# Nanobody interface review: a Motilibacter BON domain-containing protein

The target was a BON domain-containing protein from Motilibacter.

Target sequence, possibly a single domain: MSNWLTTARGNLVNLEQCVSIYVEQVPSDGAWGLRAEVVAGPANTVLGLGRFADEASARLALDAVRKRVAGLTSAHLDLRDEPSNW

Starting nanobody, numbered sequentially like the target: QVQLQESGGGLVQAGGSLRLSCAASGSIFNADYMGWYRQAPGKQRELLASISNDGKTFYADSVKDRFTISRDNAKNTVYLQINSLKPEDTAVYYCNSLLVISEDIKLTYWGQGTQVTVSS

Structure prediction before any mutation:
């Protein structure tokens, strides 16, 4: 009973173990990141699920995650795919 | 023990300025990025500015002409100068430290925040 996602780099992330999933500009260059926060010791670990050139694309990815978690879609979400397949 | 502590917030009239300070422990200060975020009630937290450990800066488009981030390595302190303040800048301002473990994994620390209130 787990919701898993394939990240843009090909790693698997269990979405049920994330505290939050959000869109935010990455401080290094301002690209738009889809990120997940998990608790790890005295600091929160932040996982990068995908990087996008614009906010709209990152928010489409977040919406795809929302639909998958809500059970509105059943196909595995793979962020290496084109957004049209989400 | 407090690892990041913001100060310098307060009430200011529109058009005014404040300088926010973020004092950090040495290991936290020497993370890859130090940054300032803000969050107004009912809104998402937004990145305002960041500075790398070697001094490279980034600014969000919404603030880049009004806000300046800087660091003082002798005091382990990061500053945010916020000028030409508007009522919509009213928010809690947070200092953040980001340590990059790998391209996919980061560690983050947050301060408790300092309130900035801009009156018209």
């Amino acid at each position: 009973m787990s919701n898993w996602l394939t990240t843009a780099r090909g790693n698997l992330v269990n979405l049920e173990q994330c505290v939050s999933i959000y869109v935010e500009q990455v401080p290094s260059d301002g690209a738009w990141g889809l990120r997940a926060e998990v608790v790890a010791g005295p600091a929160n670990t932040v996982l990068g699920l995908g990087r996008f050139a614009d906010e709209a694309s990152a928010r489409l990815a977040l919406d795809a995650v929302r639909k998958r978690v809500a059970g509105l879609t059943s196909a595995h979400l793979d962020l290496r795919d084109e957004p049209s397949n989400w | 023990q407090v690892q990041l502590q913001e100060s310098g917030g307060g009430l200011v009239q529109a058009g005014g300025s404040l300088r926010l300070s973020c004092a950090a422990s040495g290991s936290i200060f020497n993370a890859d990025y130090m940054g300032w975020y803000r969050q107004a009630p009912g809104k998402q937290r937004e990145l305002l500015a960041s500075i790398s450990n070697d001094g490279k800066t980034f600014y969000a488009d919404s603030v880049k002409d009004r806000f300046t981030i800087s660091r003082d390595n002798a005091k382990n302190t990061v500053y945010l100068q916020i000028n030409s303040l508007k009522p919509e800048d009213t928010a809690v301002y947070y200092c953040n430290s980001l340590l990059v473990i790998s391209e996919d994994i980061k560690l983050t620390y947050w301060g408790q925040g300092t309130q900035v209130t801009v009156s018209s």

All structures and binding outcomes here were computational estimates, and none was measured.

## The target's P27 loop and R9 site

Round 1 made the binder replacements Y33H and D104E, predicted to bind far worse than the starting design. Y33 in CDR1 had rested on target P27 and S28. D104 in CDR3 had formed a salt bridge with target R9, a hydrogen bond to N11 and a backbone pairing with G48. Glutamate kept the charge but lengthened the reach, and histidine offered a smaller ring. Either could have mattered, since the variant could not be placed reliably.

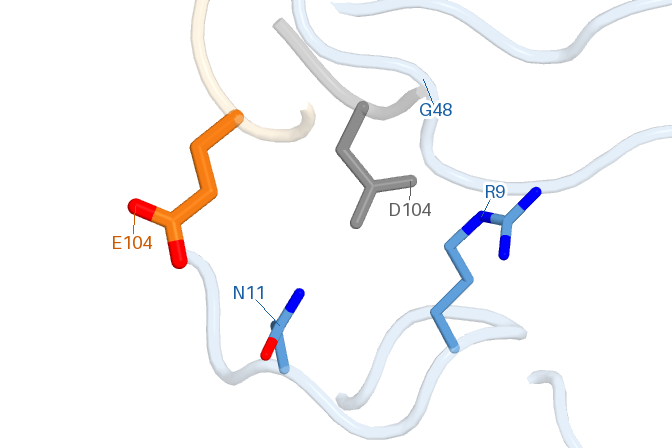
D104E laid onto the earlier pose, with the old side chain gray, the new one orange, and target R9, N11 and G48 blue. The close-ups each come from a single predicted structure, whose polar contacts are dashed; the text counts only contacts that most of the models share.

In round 2, S50V with L107V brought a large predicted decrease in binding. S50 in CDR2 had hydrogen-bonded to the backbone of target P27, which a valine side chain cannot do. L107 in CDR3 had leaned on target T45, and valine has less reach. No dependable model emerged to separate these effects.

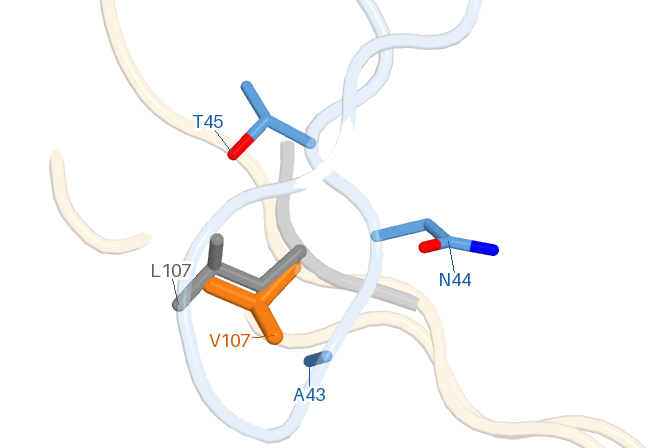
L107V overlaid on the earlier pose, near target A43, N44 and T45.

Round 3, Y33I with F58T, was predicted to strongly disfavor complex formation. Y33 had covered target P27 and S28, while F58 in CDR2 had lain against D29 and G30. Flat rings suit proline and the exposed backbone around glycine, so removing both may explain why the binding arrangement became uncertain.

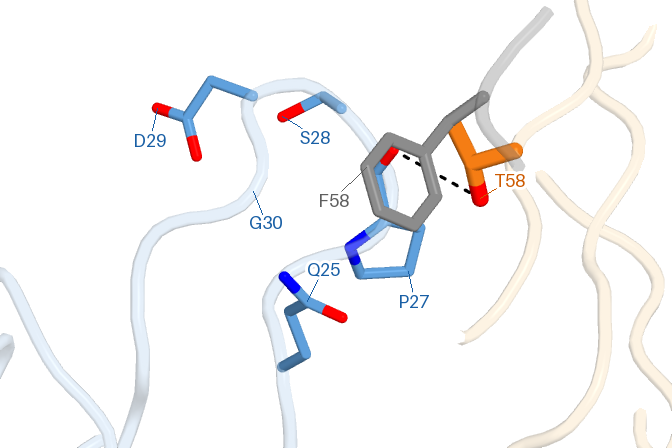
F58T beside target Q25 and P27 through G30.

With D104S and L107Y in round 4, the binder was expected to grip far more loosely. Serine gave up the charge that had paired with target R9, and tyrosine added bulk beside T45. The complex was too uncertain to show where either went.

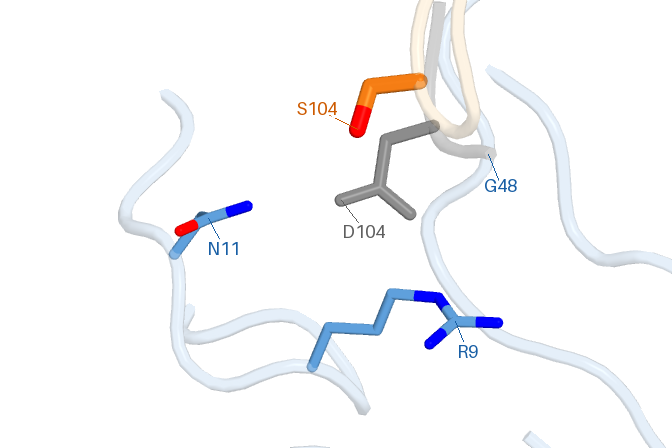
D104S with target R9, N11 and G48.

The round 5 variant, Y33P with D104I, was modelled as a much weaker binder and found no convincing position. Proline removed the ring lying on target P27 and constrained the binder's backbone. Isoleucine could not reproduce aspartate's polar bonds to target R9 and N11.

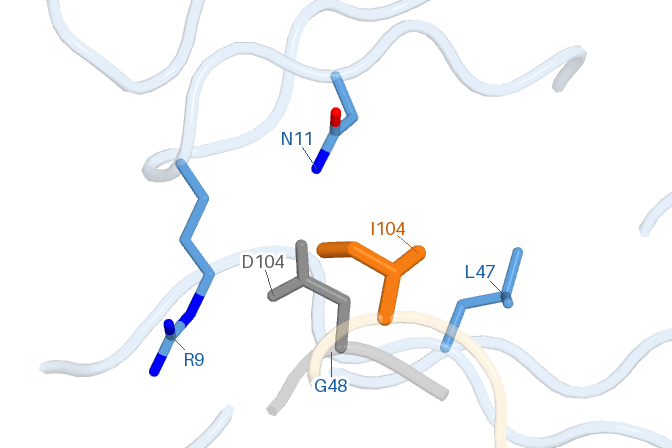
D104I among target R9, N11, L47 and G48.

Round 6 combined F58S and E103Q, and next to the starting design its predicted binding was far worse. Serine stripped away the ring against target D29 and G30, while glutamine neutralized a CDR3 residue that had formed a salt bridge with R9. Both losses were plausible causes, but no reliable structure distinguished them.

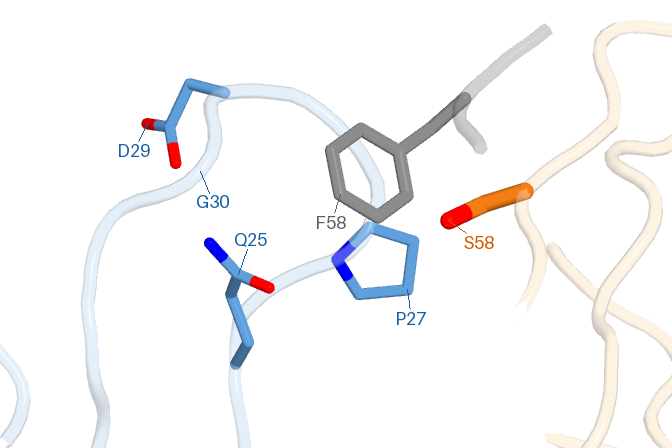
F58S near target Q25, P27, D29 and G30.

## CDR3 along target residues 42 to 47

Round 7 introduced L107Y and Y109W, predicted to bind far better than the starting design. Y107 kept leucine's contact with target T45 and also reached P42, a good partner for an aromatic ring. W109 gave up tyrosine's contact with target A43 and only grazed N44. In the framework, binder Q44 gained a hydrogen bond to the backbone of target V23 and packed against W32.

The benefit may therefore have extended beyond the edited sites, though neither replacement was tested alone. L107Y had also appeared in round 4, so its company evidently mattered. This variant became the current lead.

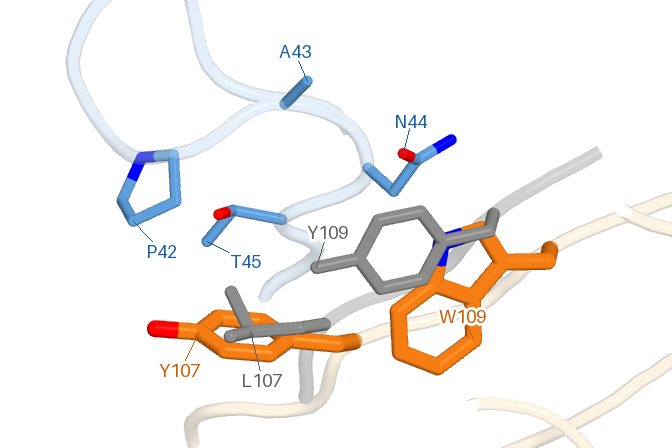
L107Y and Y109W along target P42 through T45.

For round 8, F58Y with T108H, the computed change was a large drop in binding, with no trustworthy placement. Tyrosine added a hydroxyl to the ring beside target D29 and G30. T108 in CDR3 had made backbone hydrogen bonds with target N44 and touched V46. Threonine favors such extended, strand-like geometry, which histidine may have disturbed.

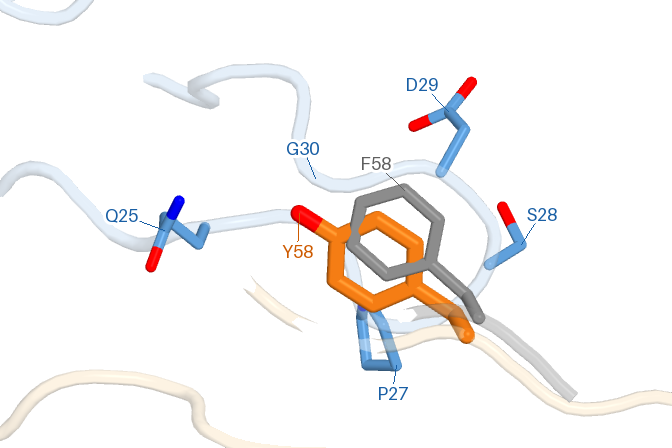
F58Y next to target Q25 and P27 through G30.

E103T and T108A, in round 9, were predicted to weigh heavily against complex formation. The first removed a salt bridge to target R9, and the second trimmed the side chain lying on V46. Alanine could in principle keep the backbone bonds to target N44, but the model was too uncertain to tell.

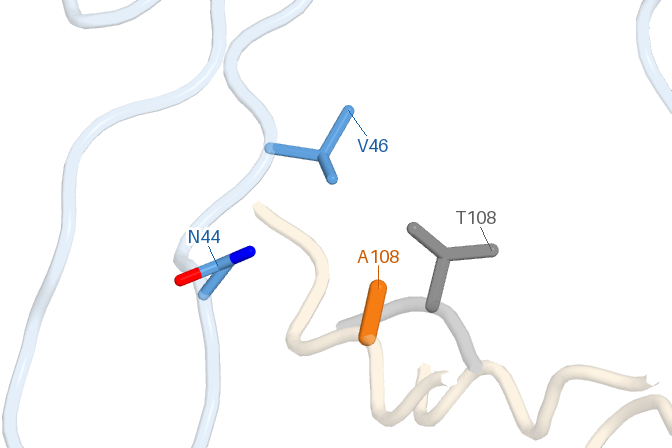
T108A opposite target N44 and V46.

Once L98F and I105R were made in round 10, the expected grip was far looser than the current lead's. L98 in CDR3 had touched target P27, where phenylalanine might have crowded its neighbors. I105 had only brushed target T45, V46 and L47, so its contacts explained little, and the variant had no settled position.

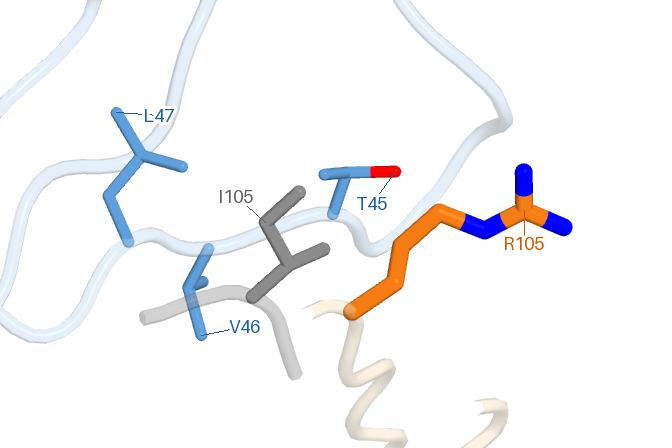
I105R superimposed on the earlier pose, beside target T45, V46 and L47.

The round 11 variant, Y33I with Y107T, appeared to be a weaker binder in the model. I33 still contacted target P27 and S28, but T107 lost P42 and T45 and barely reached A43 and N44. Binder T108 gained packing on target N44, while binder Y37 and L47 lost hydrogen bonds to Q25, and binder Q44 left W32. This was consistent with a useful ring at 107, although Y33I may have contributed.

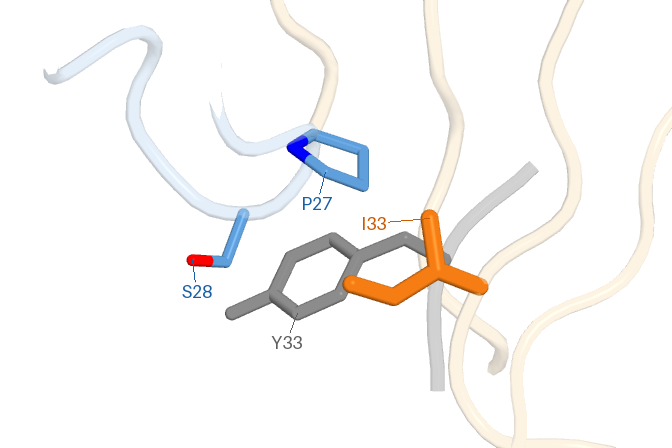
Y33I against target P27 and S28.

## CDR3 near target R9 and N11

Round 12 paired E103D with D104F and, next to the current lead, was predicted to bind better. The shorter D103 preserved the salt bridge to target R9. In the lead, D104 had touched R9 and hydrogen-bonded to N11, but no longer formed a salt bridge. F104 traded those interactions for packing on target N11, V13 and L47, keeping the backbone bond to G48.

One acid thus seemed enough for R9, freeing the neighboring position to cover a largely hydrophobic patch. Both replacements were carried forward into the current lead.

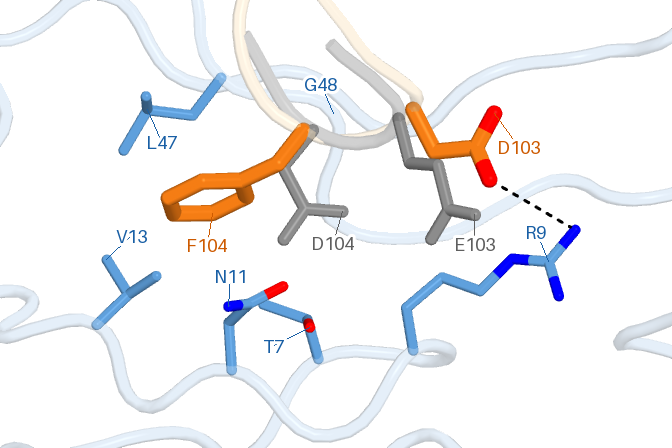
D104F and E103D with target T7, R9, N11, V13, L47 and G48.

Relative to that lead, Y33M with F104I in round 13 was predicted to bind far worse. M33 retained target P27 and S28. I104 held on to N11 and the G48 backbone but missed target V13 and L47, suggesting that hydrophobicity without enough reach was insufficient. The framework also lost its hydrogen bonds to target Q25 and its contact with W32.

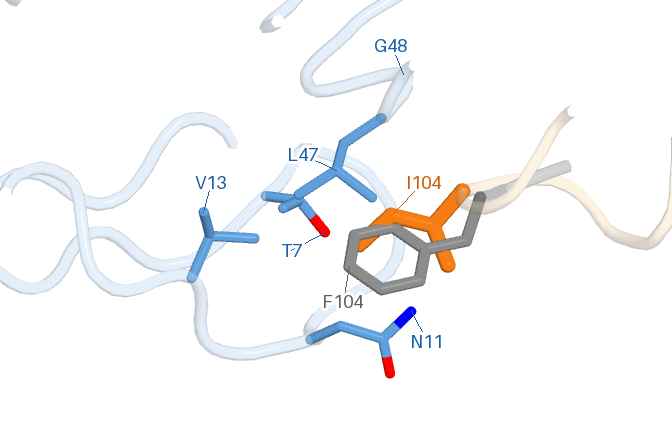
F104I facing target T7, N11, V13, L47 and G48.

In round 14, S50E with F104Y produced a large computed decrease in binding and no credible arrangement. Glutamate put a longer, charged group where serine had bonded to the target's P27 backbone. Tyrosine kept the ring but brought a hydroxyl toward target V13 and L47. The pairing left open whether tyrosine alone would be tolerated.

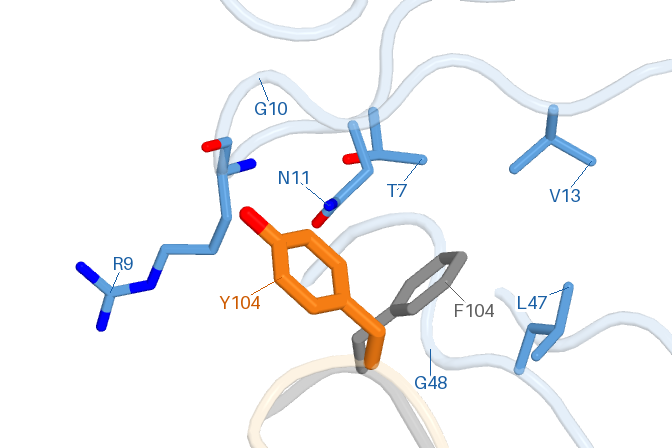
F104Y laid onto the earlier pose, near target R9, N11, V13 and L47.

## The CDR3 strand and the contacts around P27

Round 15, K106W with W109Y, was predicted to disfavor complex formation. W106 kept lysine's backbone bond to target V46 and added packing on V46, L47 and G48. In the current lead, W109 had come to pack against and hydrogen-bond with target N44, whereas Y109 touched A43 instead. Binder Y37 lost its bond to target Q25, and binder Q44 lost V23 and W32. The extra local packing apparently did not offset these losses.

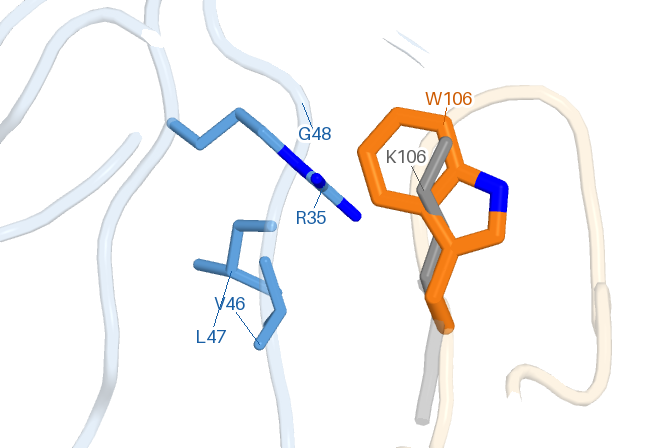
K106W alongside target R35, V46, L47 and G48.

With F58T and L98Q in round 16, the binder was expected to hold the target far more loosely. Threonine removed the ring against target D29 and G30, and glutamine made a nonpolar contact with P27 polar. Both probably eroded packing on the same loop, though the variant's position was unresolved.

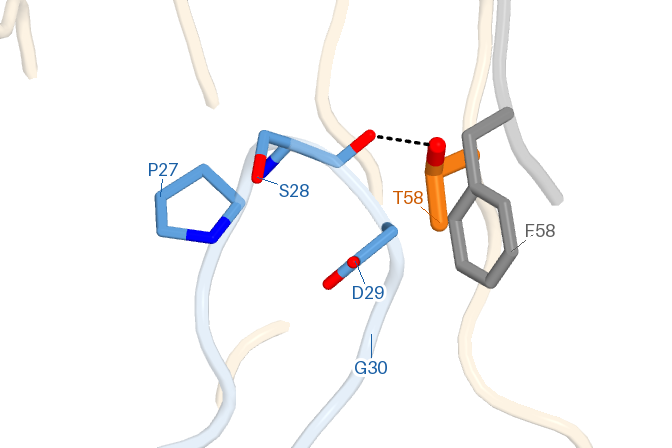
F58T by target P27 through G30.

The round 17 variant, D103I with F104L, was modelled as a much weaker binder, without a reliable placement. Isoleucine removed the remaining acid paired with target R9, and leucine offered less surface than phenylalanine to target V13 and L47.

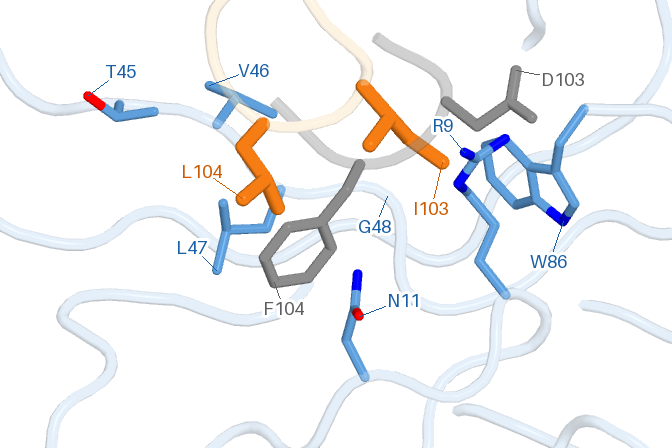
F104L and D103I near target R9, N11 and T45 through G48.

Round 18 combined F104N and W109Y, and next to the current lead its predicted binding was far worse. N104 kept only the backbone bond to target G48, losing the packing on N11, V13 and L47. Y109 left target N44 and scarcely touched A43. The binder shifted, and its T108 lost a hydrogen bond to N44. The drop exceeded that of round 15, which shared W109Y, hinting that the ring at 104 mattered.

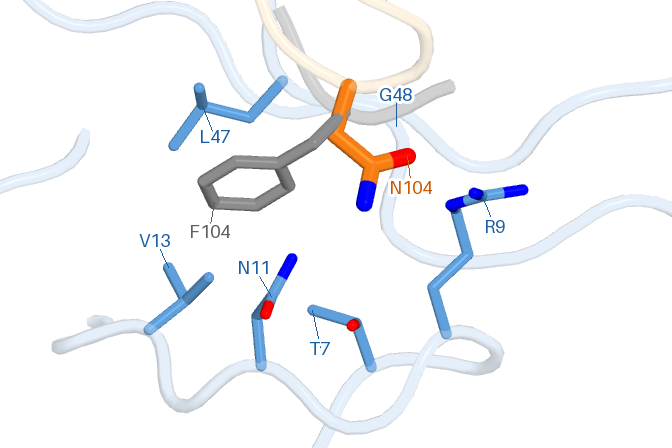
F104N with target R9, N11, V13, L47 and G48.

## What the predictions favor

The best design was the round 12 variant, carrying E103D, D104F, L107Y and Y109W. It was predicted to bind far better than the start, with moderate confidence in the modelled interface.

Final sequence: QVQLQESGGGLVQAGGSLRLSCAASGSIFNADYMGWYRQAPGKQRELLASISNDGKTFYADSVKDRFTISRDNAKNTVYLQINSLKPEDTAVYYCNSLLVISDFIKYTWWGQGTQVTVSS

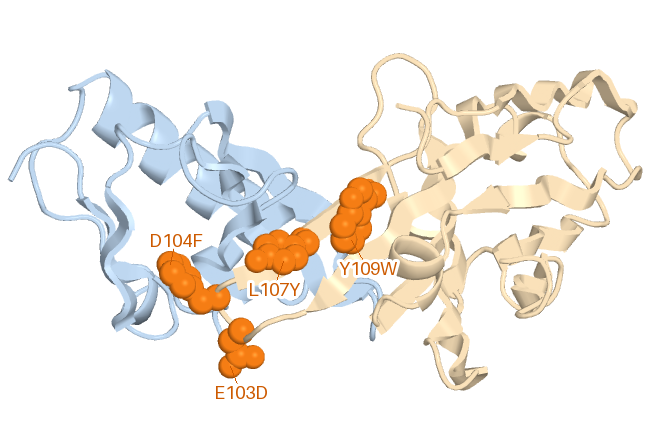
The whole final complex, with the target pale blue, the binder pale orange and the side chains that differ from the start as orange spheres.

Because replacements always came in pairs, each positional preference remained an inference. The predictions favored a CDR3 that paired its backbone with target G48, V46 and N44 through binder positions 104, 106 and 108. Along that strand they favored an acid at 103 for target R9, phenylalanine at 104 over target N11, V13 and L47, tyrosine at 107 on P42 and T45, threonine at 108 against V46, and tryptophan at 109 beside N44.

At the target's P27 loop, they favored keeping the binder's aromatic Y33 and F58, small hydrogen-bonding S50 and nonpolar L98. The framework also carried the interface: binder R45 formed a salt bridge with target E24, binder Y37 and L47 bonded to Q25, and binder Q44 met V23, W32 and R59.

On this evidence, the changes to avoid were neutralizing 103, shrinking the rings at 104, 107 or 109, disturbing the residues around the P27 loop, and adding local packing at the expense of framework contacts.